A tryptophan on a loop was the most distinctive residue of this site on a DUF1905 domain-containing protein from Actinomycetota. Near it lay a hydrophobic patch of methionine, phenylalanine and proline, with threonines, a serine and arginines elsewhere in the site.

Target sequence: MWPLRARTGEGSTAVDVTGEIVHWRGPSPFHFVRLPDELAAEVAEVSRDVTYGWGMVPVDAALGATRWTTSLFPKNGGYLLPVKDVVRRTEGVDVGDVVTVSMEIRVRR

Starting antibody Fv: VH: QVQLQESGPGLVKPSQTLSLTCSFSGFSLSDDGHGVGWIRQPSGKGLEWLAHIFWFGGALYNPSLKSRLTISKDTSKNQVSLKITSVTAADTAVYFCAHFNLYDPELTYWGQGTLVTVSS VL: DIQMTQSTSSLSASVGDRVTITCRASQSIYKELNWYQQKPGKAVKLLIYYASNLKSGVPSRFSGSGSGTDYTLTISSLQQEDFATYFCQQGHSKTSTFGQGTKLEIK

Predicted complex (target, then binder):
Amino acid sequence: MWPLRARTGEGSTAVDVTGEIVHWRGPSPFHFVRLPDELAAEVAEVSRDVTYGWGMVPVDAALGATRWTTSLFPKNGGYLLPVKDVVRRTEGVDVGDVVTVSMEIRVRR
Amino acid sequence: QVQLQESGPGLVKPSQTLSLTCSFSGFSLSDDGHGVGWIRQPSGKGLEWLAHIFWFGGALYNPSLKSRLTISKDTSKNQVSLKITSVTAADTAVYFCAHFNLYDPELTYWGQGTLVTVSS
Amino acid sequence: DIQMTQSTSSLSASVGDRVTITCRASQSIYKELNWYQQKPGKAVKLLIYYASNLKSGVPSRFSGSGSGTDYTLTISSLQQEDFATYFCQQGHSKTSTFGQGTKLEIK
């Protein structure tokens, strides 16, 4: 059973995203971790069933002891996982650090 | 109460850059789920979505216009801006900004629109 | 790119009539469809979200239905204030698109 396809499995499976924190320097800058290609492909397959709209996939995220809610942002054939400023400050991580974020797709009620 | 108000130049010459500002109240664009989009309507025609910016700063653009569009936000001023470069008469339209909430679609509100005319 | 088609661009009706406006998507949008009301000089109003959910404060004479590619807005008994243009919008894909609009006019 592919974890991202499980919608009602108890222990809805959190999936680890490991990657470098990157700073997007566009007109509205933000920090993110890019999903590995294999995981991004899994997300794309389920996104039709789980997206709240705009191709965005809502997730609960955790890094270290800090939890937050966000949505996976579709970009360049993949997904970005936004990392809030407060999370980076609380966990003492910054651009260039390799982190592991636990994420769980939120199911629409 | 959520309110949005567009402001723009009214008249723009061809080849110039059109700049629009959406000023809003009743929500914070730093809070999870919120976003602001731009939609336009040429006279006697339908609505065309242009761009949308999310609370975390990511943006989506209409692909047919993407090379000419830039959307940005200033969260401290409760403002979202849209720039459209290299305008032509085809860009003459009423421009709306609208608030959308990703997780609660009922929270959707539009401004009244502002007319922009591209003319020599 | 998902295209939204409202096959009727203009519709004449009288106060008290039942009116149905249709919207078709070029592919499945999983009920991620909104209906809006537009009057000149006024902000566009959301009527229906997720195909069938009535926005708070919208009169109960408005209703929405549909799934897959075919969606409808119904006004069960027209009132004077209901003469306006109605648009559907899909929000499923990252490229949002609107139907062309249906103008509802007094007969």

Every statement about binding here rests on a prediction, and the structures too were computed rather than measured. Residues are numbered sequentially along each chain, not by an antibody scheme.

In the starting model, that tryptophan, target Trp54, lay against heavy-chain Trp49, His52, Phe54 and Leu60 and light-chain Ser96. Each mutant was made from the best design so far, the incumbent, and compared with it.

The first mutant carried heavy-chain H52N, in CDR-H2, where the histidine had rested against target Trp54. Predicted binding was essentially unchanged, and the starting design stayed the incumbent. Asparagine still reached Trp54, suggesting that this contact did not require a ring. Elsewhere, heavy-chain Tyr103 lost its hydrogen bond to target Arg106.

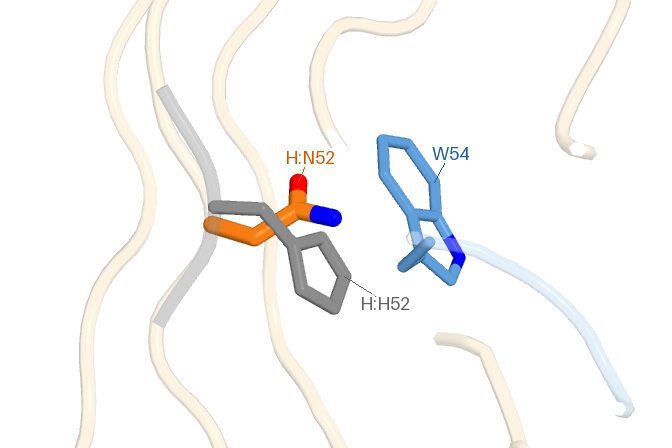
Heavy-chain H52N beside target Trp54, with the old side chain in gray, the new one in orange and the target in blue. Here and below, any dashes link polar atoms that lie close in one sampled model; some don't hold up in repeat predictions, and the text doesn't count them.

Heavy-chain F56M was paired with light-chain K94L. The CDR-H2 phenylalanine had covered target Phe30, Met56, Phe73 and Pro82, while the CDR-L3 lysine had touched target Pro74. This mutant was expected to be a weaker binder. Leucine kept the Pro74 contact, but methionine missed Phe30, and heavy-chain Trp55 parted from target Thr70. A flexible chain may have covered the hydrophobic patch less fully than a flat ring, though neither edit was tested alone.

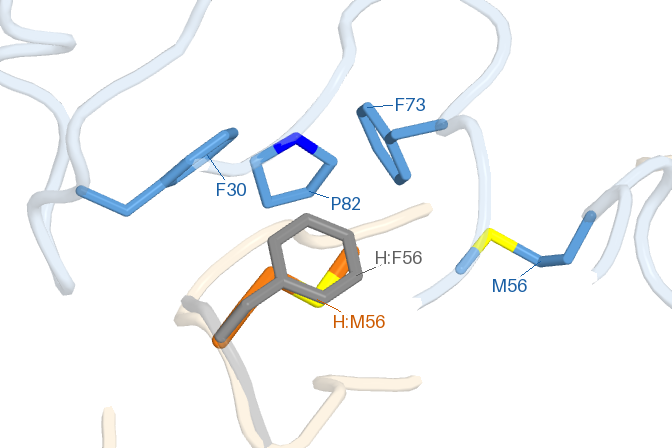
Heavy-chain F56M with target Phe30, Met56, Phe73 and Pro82.

Heavy-chain F56Y added a hydroxyl to the same ring, while heavy-chain L60V shortened a CDR-H2 leucine that had touched target Trp54 and Phe73. Predicted binding was greatly reduced. The antibody could not be placed reliably, so there were no new contacts to read. A polar group in the hydrophobic patch, looser packing by valine, or both could have been responsible.

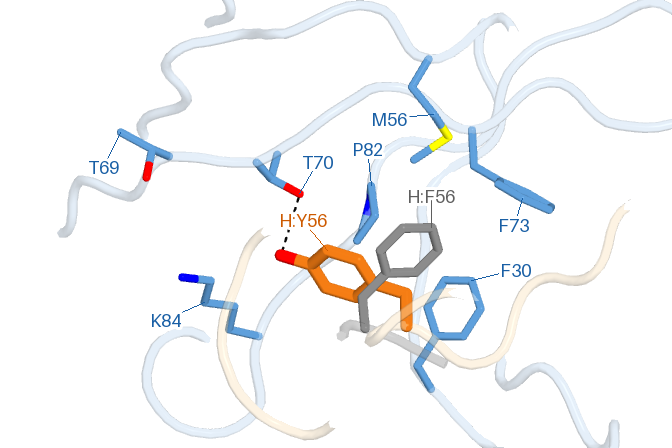
Heavy-chain F56Y among target residues including Phe30, Met56, Phe73 and Pro82.

Heavy-chain G57R replaced a CDR-H2 glycine that had only grazed target Ser28 and Phe30. The edit was predicted to impair binding severely, and no dependable complex emerged. Glycine fits tight spaces and permits backbone angles that other residues resist, so the loop may have needed it despite its scant contact.

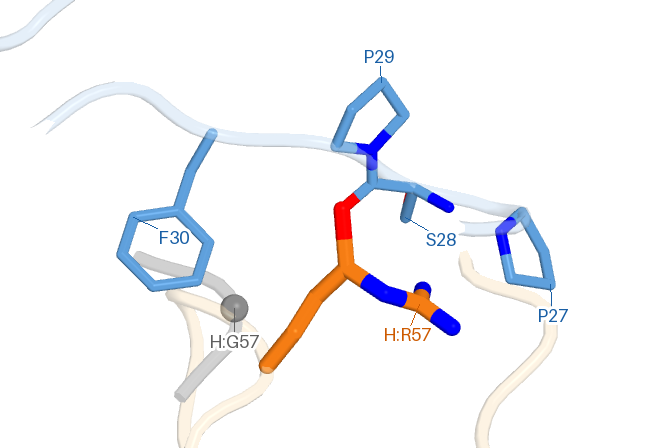
Heavy-chain G57R near target Pro27, Ser28, Pro29 and Phe30.

Heavy-chain A59W and light-chain K94Y introduced aromatic rings where the CDR-H2 alanine had brushed target Phe73 and the lysine had met target Pro74. Predicted binding was reduced. Yet tryptophan reached target Trp24, Gly26, Pro27 and Ser28, tyrosine retained Pro74, and heavy-chain Lys66 no longer sat near the like charge of target Lys75. These apparently helpful changes did not explain the result.

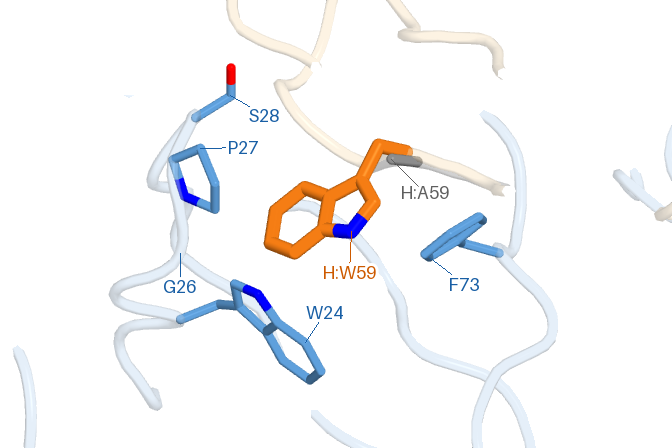
Heavy-chain A59W with target Trp24, Gly26, Pro27, Ser28 and Phe73.

Another mutant combined heavy-chain D32Y and G58Y. The CDR-H1 aspartate had touched and hydrogen-bonded to target Thr69, and the CDR-H2 glycine had skimmed target Phe30 and Phe73. It was expected to be a much weaker binder, and its position on the target was uncertain. Either bulky ring might have crowded the interface, and losing the aspartate may have added to the cost.

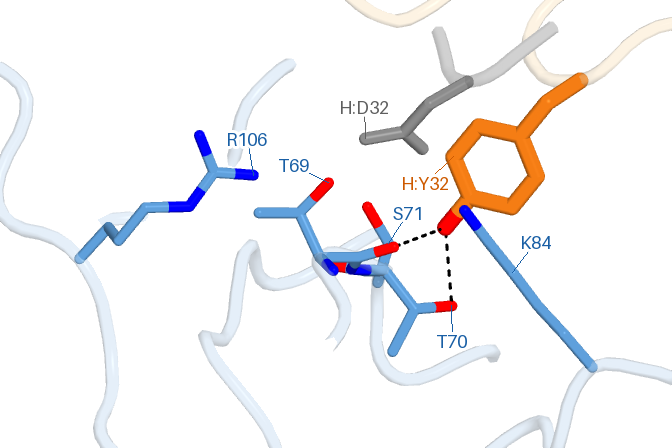
Heavy-chain D32Y near target Thr69, Thr70, Ser71, Lys84 and Arg106.

Heavy-chain Y103E came with light-chain G91I. The CDR-H3 tyrosine had leaned on target Tyr52 and Arg106 and hydrogen-bonded to target Ser71 and Arg106; the CDR-L3 glycine had shared a backbone hydrogen bond with target Trp54. Predicted binding was improved, and this mutant became the incumbent.

Isoleucine kept the backbone bond and added side-chain packing against Trp54, while glutamate traded the tyrosine's contacts for a salt bridge to Arg106. Heavy-chain Asp32 gained a salt bridge to target Lys84, and light-chain Glu32 lost one to target Arg108. Fuller burial of the tryptophan was a plausible benefit, but this comparison could not separate the edits.

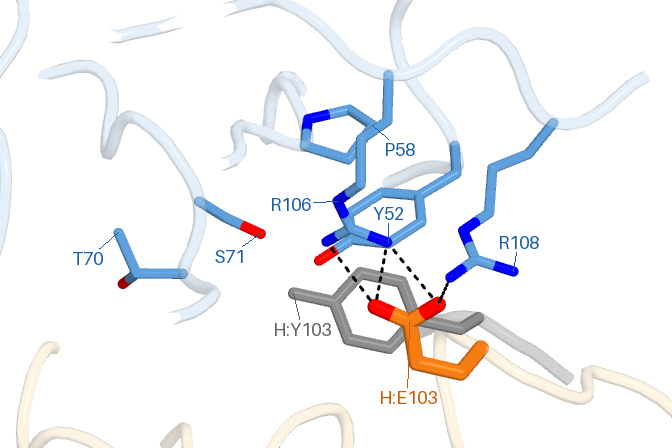
Heavy-chain Y103E with target residues including Tyr52, Ser71, Arg106 and Arg108.

On that background, heavy-chain G35I gave a side chain to a CDR-H1 position that had made no consistent target contact. The edit was predicted to impair binding. Isoleucine reached target Trp54, and heavy-chain His52 gained a hydrogen bond to the same residue, so the contacts offered no clear reason for the decline.

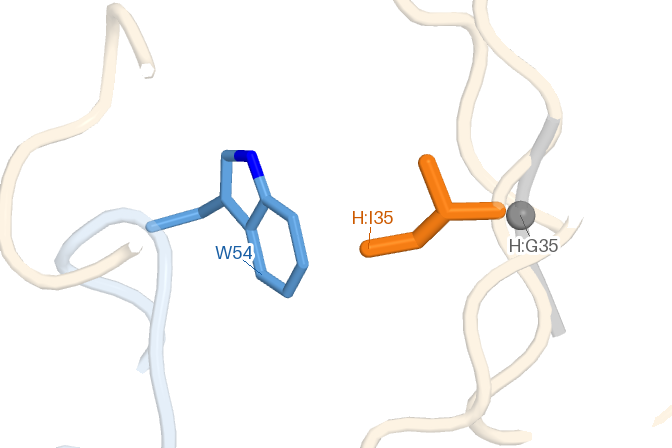
Heavy-chain G35I beside target Trp54.

Heavy-chain W55L and light-chain Y30Q each replaced an aromatic residue. In the incumbent, the CDR-H2 tryptophan had spanned target Met56, Thr70 and Ser71, and the CDR-L1 tyrosine had held target Arg48 through packing and a hydrogen bond. Predicted binding was sharply reduced. Leucine made no lasting contact, glutamine scarcely reached Arg48, and heavy-chain Asp32 lost its hydrogen bond to target Thr69. The smaller side chains probably lacked the reach of the rings, although their shares of the loss were unknown.

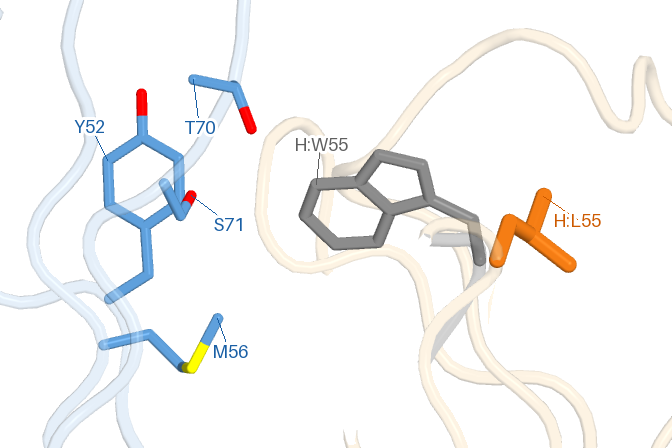
Heavy-chain W55L with target Tyr52, Met56, Thr70 and Ser71.

Heavy-chain F56Y was tried again, now with heavy-chain D32N. The phenylalanine had occupied the hydrophobic patch, and the aspartate had bonded to target Thr69 and Lys84. The mutant was expected to be a weaker binder. Neutral asparagine held neither partner. Tyrosine hydrogen-bonded to the backbone of target Pro74 but left target Phe30 and Pro82, while heavy-chain Phe54 and Trp55 also lost packing. The new bond apparently could not offset these combined losses.

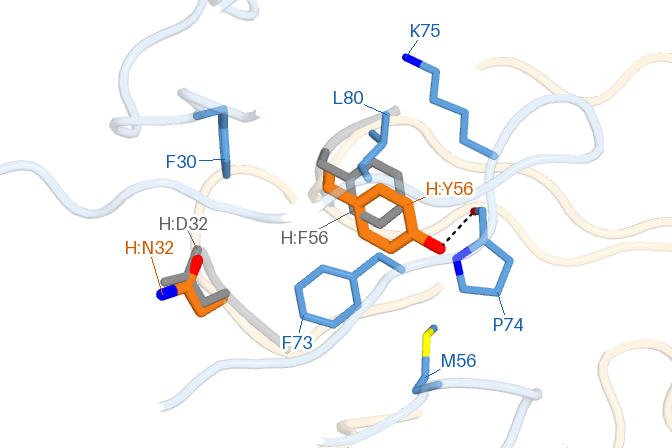
Heavy-chain F56Y and D32N, with the old binder laid onto the new pose, near target residues including Phe30, Met56, Phe73 and Pro74.

Heavy-chain G57L was combined with light-chain H92R. The glycine had lain at the fringe of target Ser28 and Phe30; the CDR-L3 histidine had touched target Arg48 and bonded backbone to backbone with target Gly55. The pair was predicted to impair binding greatly, leaving no trustworthy bound structure. Loss of the glycine was again a suspect, as was repulsion between the new arginine and Arg48.

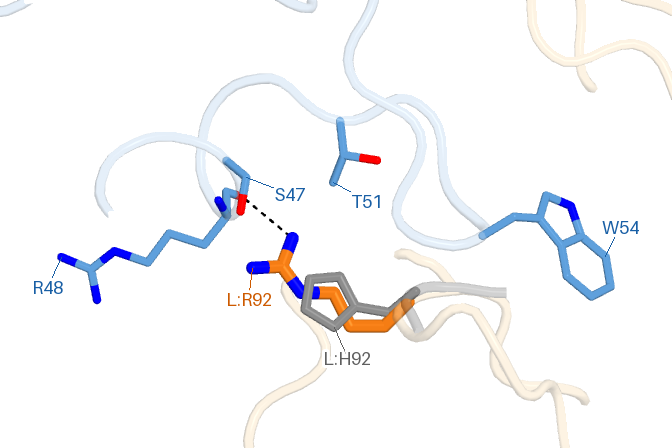
Light-chain H92R near target Ser47, Arg48, Thr51 and Trp54.

Heavy-chain G57I changed the same glycine, alongside light-chain S96R at a CDR-L3 serine that had nestled against target Trp54. This mutant was expected to be a far weaker binder, and its placement was unresolved. A branched residue could have strained CDR-H2, and a long, charged one could have crowded the tryptophan.

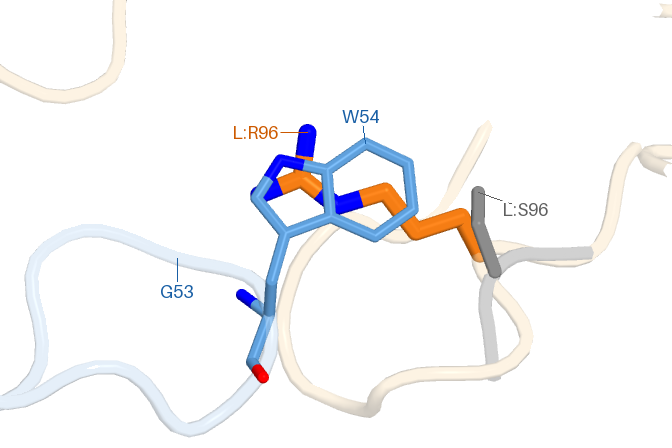
Light-chain S96R, with the mutant laid onto the earlier design's pose, beside target Gly53 and Trp54.

Heavy-chain G58N and light-chain Y50N altered residues with only glancing contacts, the glycine with target Phe30 and Phe73 and the CDR-L2 tyrosine with target Arg109. Predicted binding was greatly reduced. Heavy-chain Asn58 pressed against both phenylalanines, light-chain Asn50 stayed marginal, and heavy-chain Trp55 lost target Thr70. Placing a polar amide against hydrophobic rings may have been costly, but the light-chain edit could also have contributed.

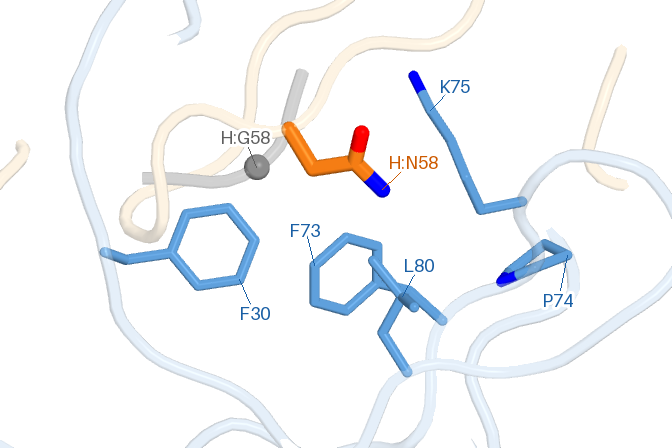
Heavy-chain G58N with target Phe30, Phe73, Pro74, Lys75 and Leu80.

Heavy-chain F100D, in CDR-H3, and light-chain S96K both replaced residues that had lain against target Trp54. Together they were predicted to impair binding severely. No reliable pose was found, but burying charges around a largely nonpolar indole ring would probably have been unfavorable, since charged groups shed water reluctantly.

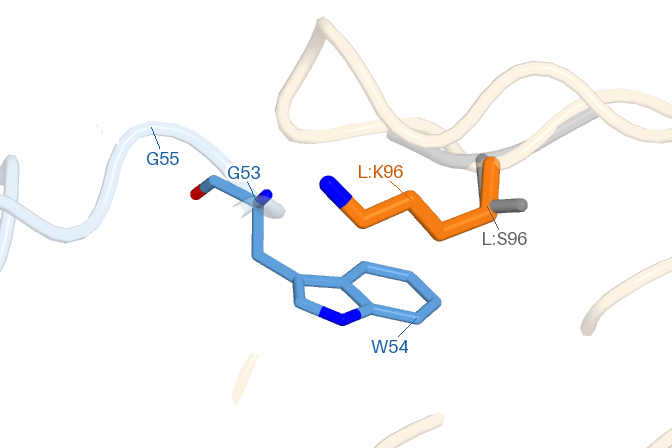
Light-chain S96K, with the mutant laid onto the earlier design's pose, near target Gly53, Trp54 and Gly55.

Heavy-chain G58M put a flexible hydrophobic chain where glycine had just reached target Phe30 and Phe73. Predicted binding was reduced. Methionine settled against target Trp24, Phe30, Phe73 and Lys75, and light-chain Tyr50 gained contact with target Arg108. Methionine generally suits aromatic neighbors, so the contacts left this outcome unexplained.

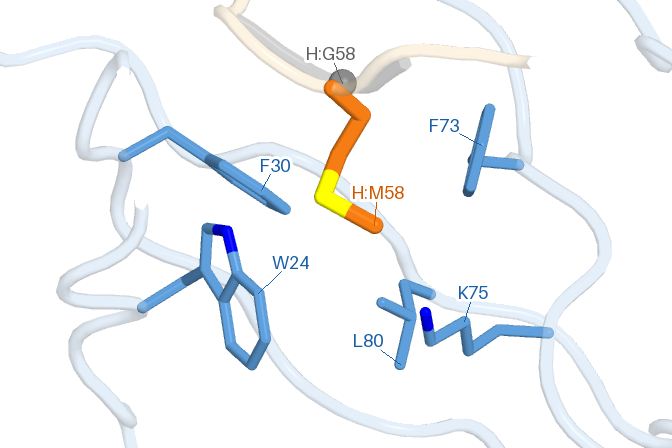
Heavy-chain G58M with target Trp24, Phe30, Phe73, Lys75 and Leu80.

Light-chain S96G removed the small side chain adjoining target Trp54. The result was expected to be a much weaker binder. Glycine hardly met the tryptophan, and heavy-chain Trp55 lost contact with target Ser71. Taken with the arginine and lysine mutants, this suggested a snug space that serine filled well, though glycine may also have loosened the loop.

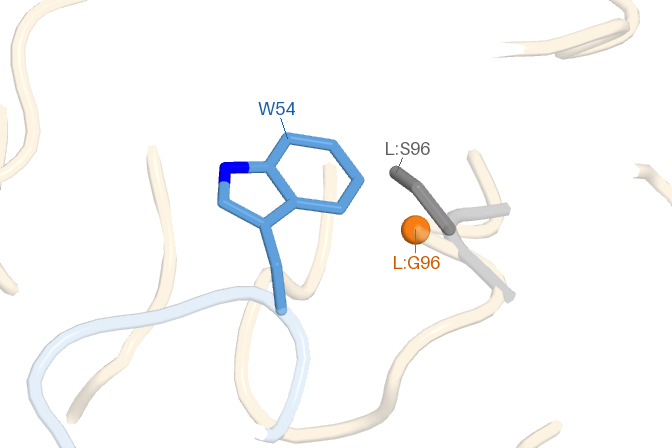
Light-chain S96G beside target Trp54.

Heavy-chain G35I and G58M were then made together, at one glycine with no regular target contact and another at the edge of target Phe30 and Phe73. The combination was predicted to improve binding, and both edits passed into the new incumbent.

Isoleucine met target Trp54, and methionine met target Trp24, Phe30 and Phe73, this time without Lys75. Light-chain Lys94 gained a backbone hydrogen bond with Trp54 and packing against Phe73, while light-chain His92 lost target Arg48. Because each edit alone had reduced predicted binding, the benefit belonged to the pair. Perhaps together they let the target settle in a way that neither allowed separately.

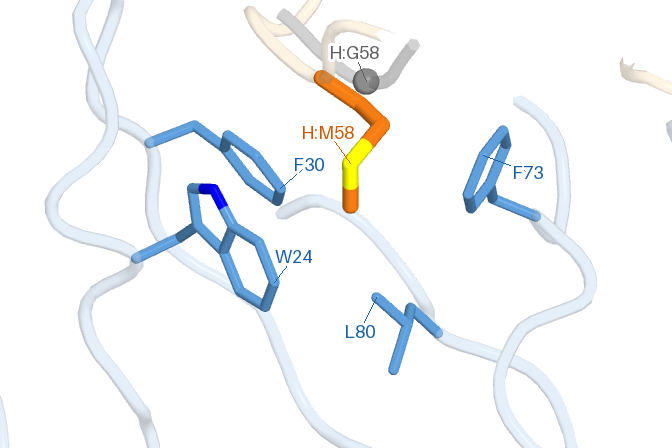
Heavy-chain G58M with target Trp24, Phe30, Phe73 and Leu80.

Heavy-chain E103Y restored the starting residue at that CDR-H3 position. In the incumbent, the glutamate had touched target Tyr52, formed salt bridges with target Arg106 and Arg108, and made a backbone hydrogen bond to Arg108. This mutant was expected to be a stronger binder and became the incumbent.

Tyrosine lay against target Tyr52 and Pro58 and hydrogen-bonded to target Ser71, Arg106 and the Thr70 backbone, while heavy-chain Trp55 regained Thr70. A ring tipped with a hydroxyl seemed to suit this mixed surface better than a charge did. That also pointed to light-chain G91I as the source of the earlier gain with heavy-chain Y103E, although the background had since changed.

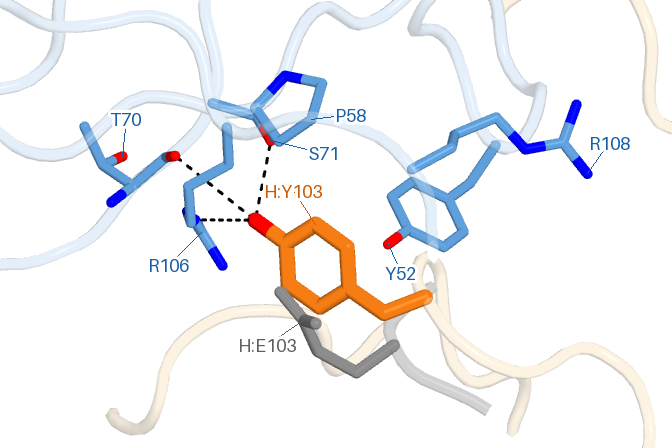
Heavy-chain E103Y with target Tyr52, Pro58, Thr70, Ser71, Arg106 and Arg108.

This mutant was the best of the series. It differed from the start by heavy-chain G35I and G58M and light-chain G91I, had a confidently modelled interface, and was expected to be a far stronger binder than the starting design.

Final sequence: VH: QVQLQESGPGLVKPSQTLSLTCSFSGFSLSDDGHIVGWIRQPSGKGLEWLAHIFWFGMALYNPSLKSRLTISKDTSKNQVSLKITSVTAADTAVYFCAHFNLYDPELTYWGQGTLVTVSS VL: DIQMTQSTSSLSASVGDRVTITCRASQSIYKELNWYQQKPGKAVKLLIYYASNLKSGVPSRFSGSGSGTDYTLTISSLQQEDFATYFCQQIHSKTSTFGQGTKLEIK

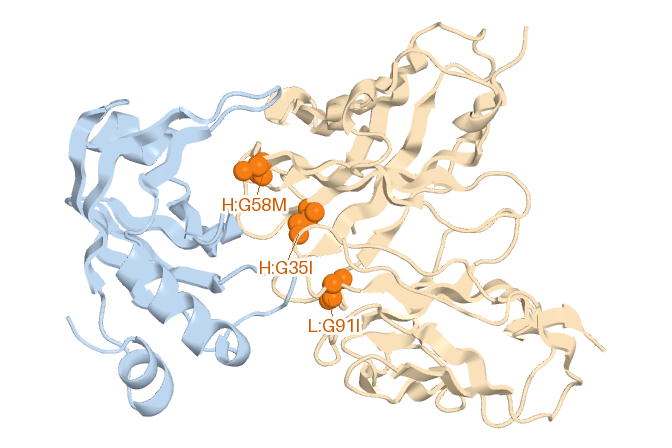
The whole final complex, with the target in pale blue, the binder in pale orange and the side chains that differ from the start as orange spheres.

The predictions favored a close, largely hydrophobic enclosure for target Trp54. Heavy-chain Ile35, His52, Phe54, Phe100 and Leu102 lined it, with asparagine tolerated in place of the histidine. Light-chain Ile91 and the small Ser96 completed it, and the CDR-L3 backbone hydrogen-bonded to target Trp54 and Gly55. On the patch around target Phe30 and Phe73, they favored nonpolar side chains: heavy-chain Phe56, Leu60 and Met58, with Met58 and Ile35 helping only as a pair. Around target Thr69, Thr70, Ser71 and Arg106, they preferred broad rings and hydrogen-bonding groups, supplied by heavy-chain Trp55, Tyr103 and Asp32.

Predicted binding fell in every mutant that replaced heavy-chain Gly57 or light-chain Ser96, put a charged side chain in place of one lining target Trp54, or placed a polar group at heavy-chain position 56 or 58, though many of those mutants carried a second edit. Extra contact alone was not enough: the predictions favored side chains that fitted together around the tryptophan and its neighboring hydrophobic patch.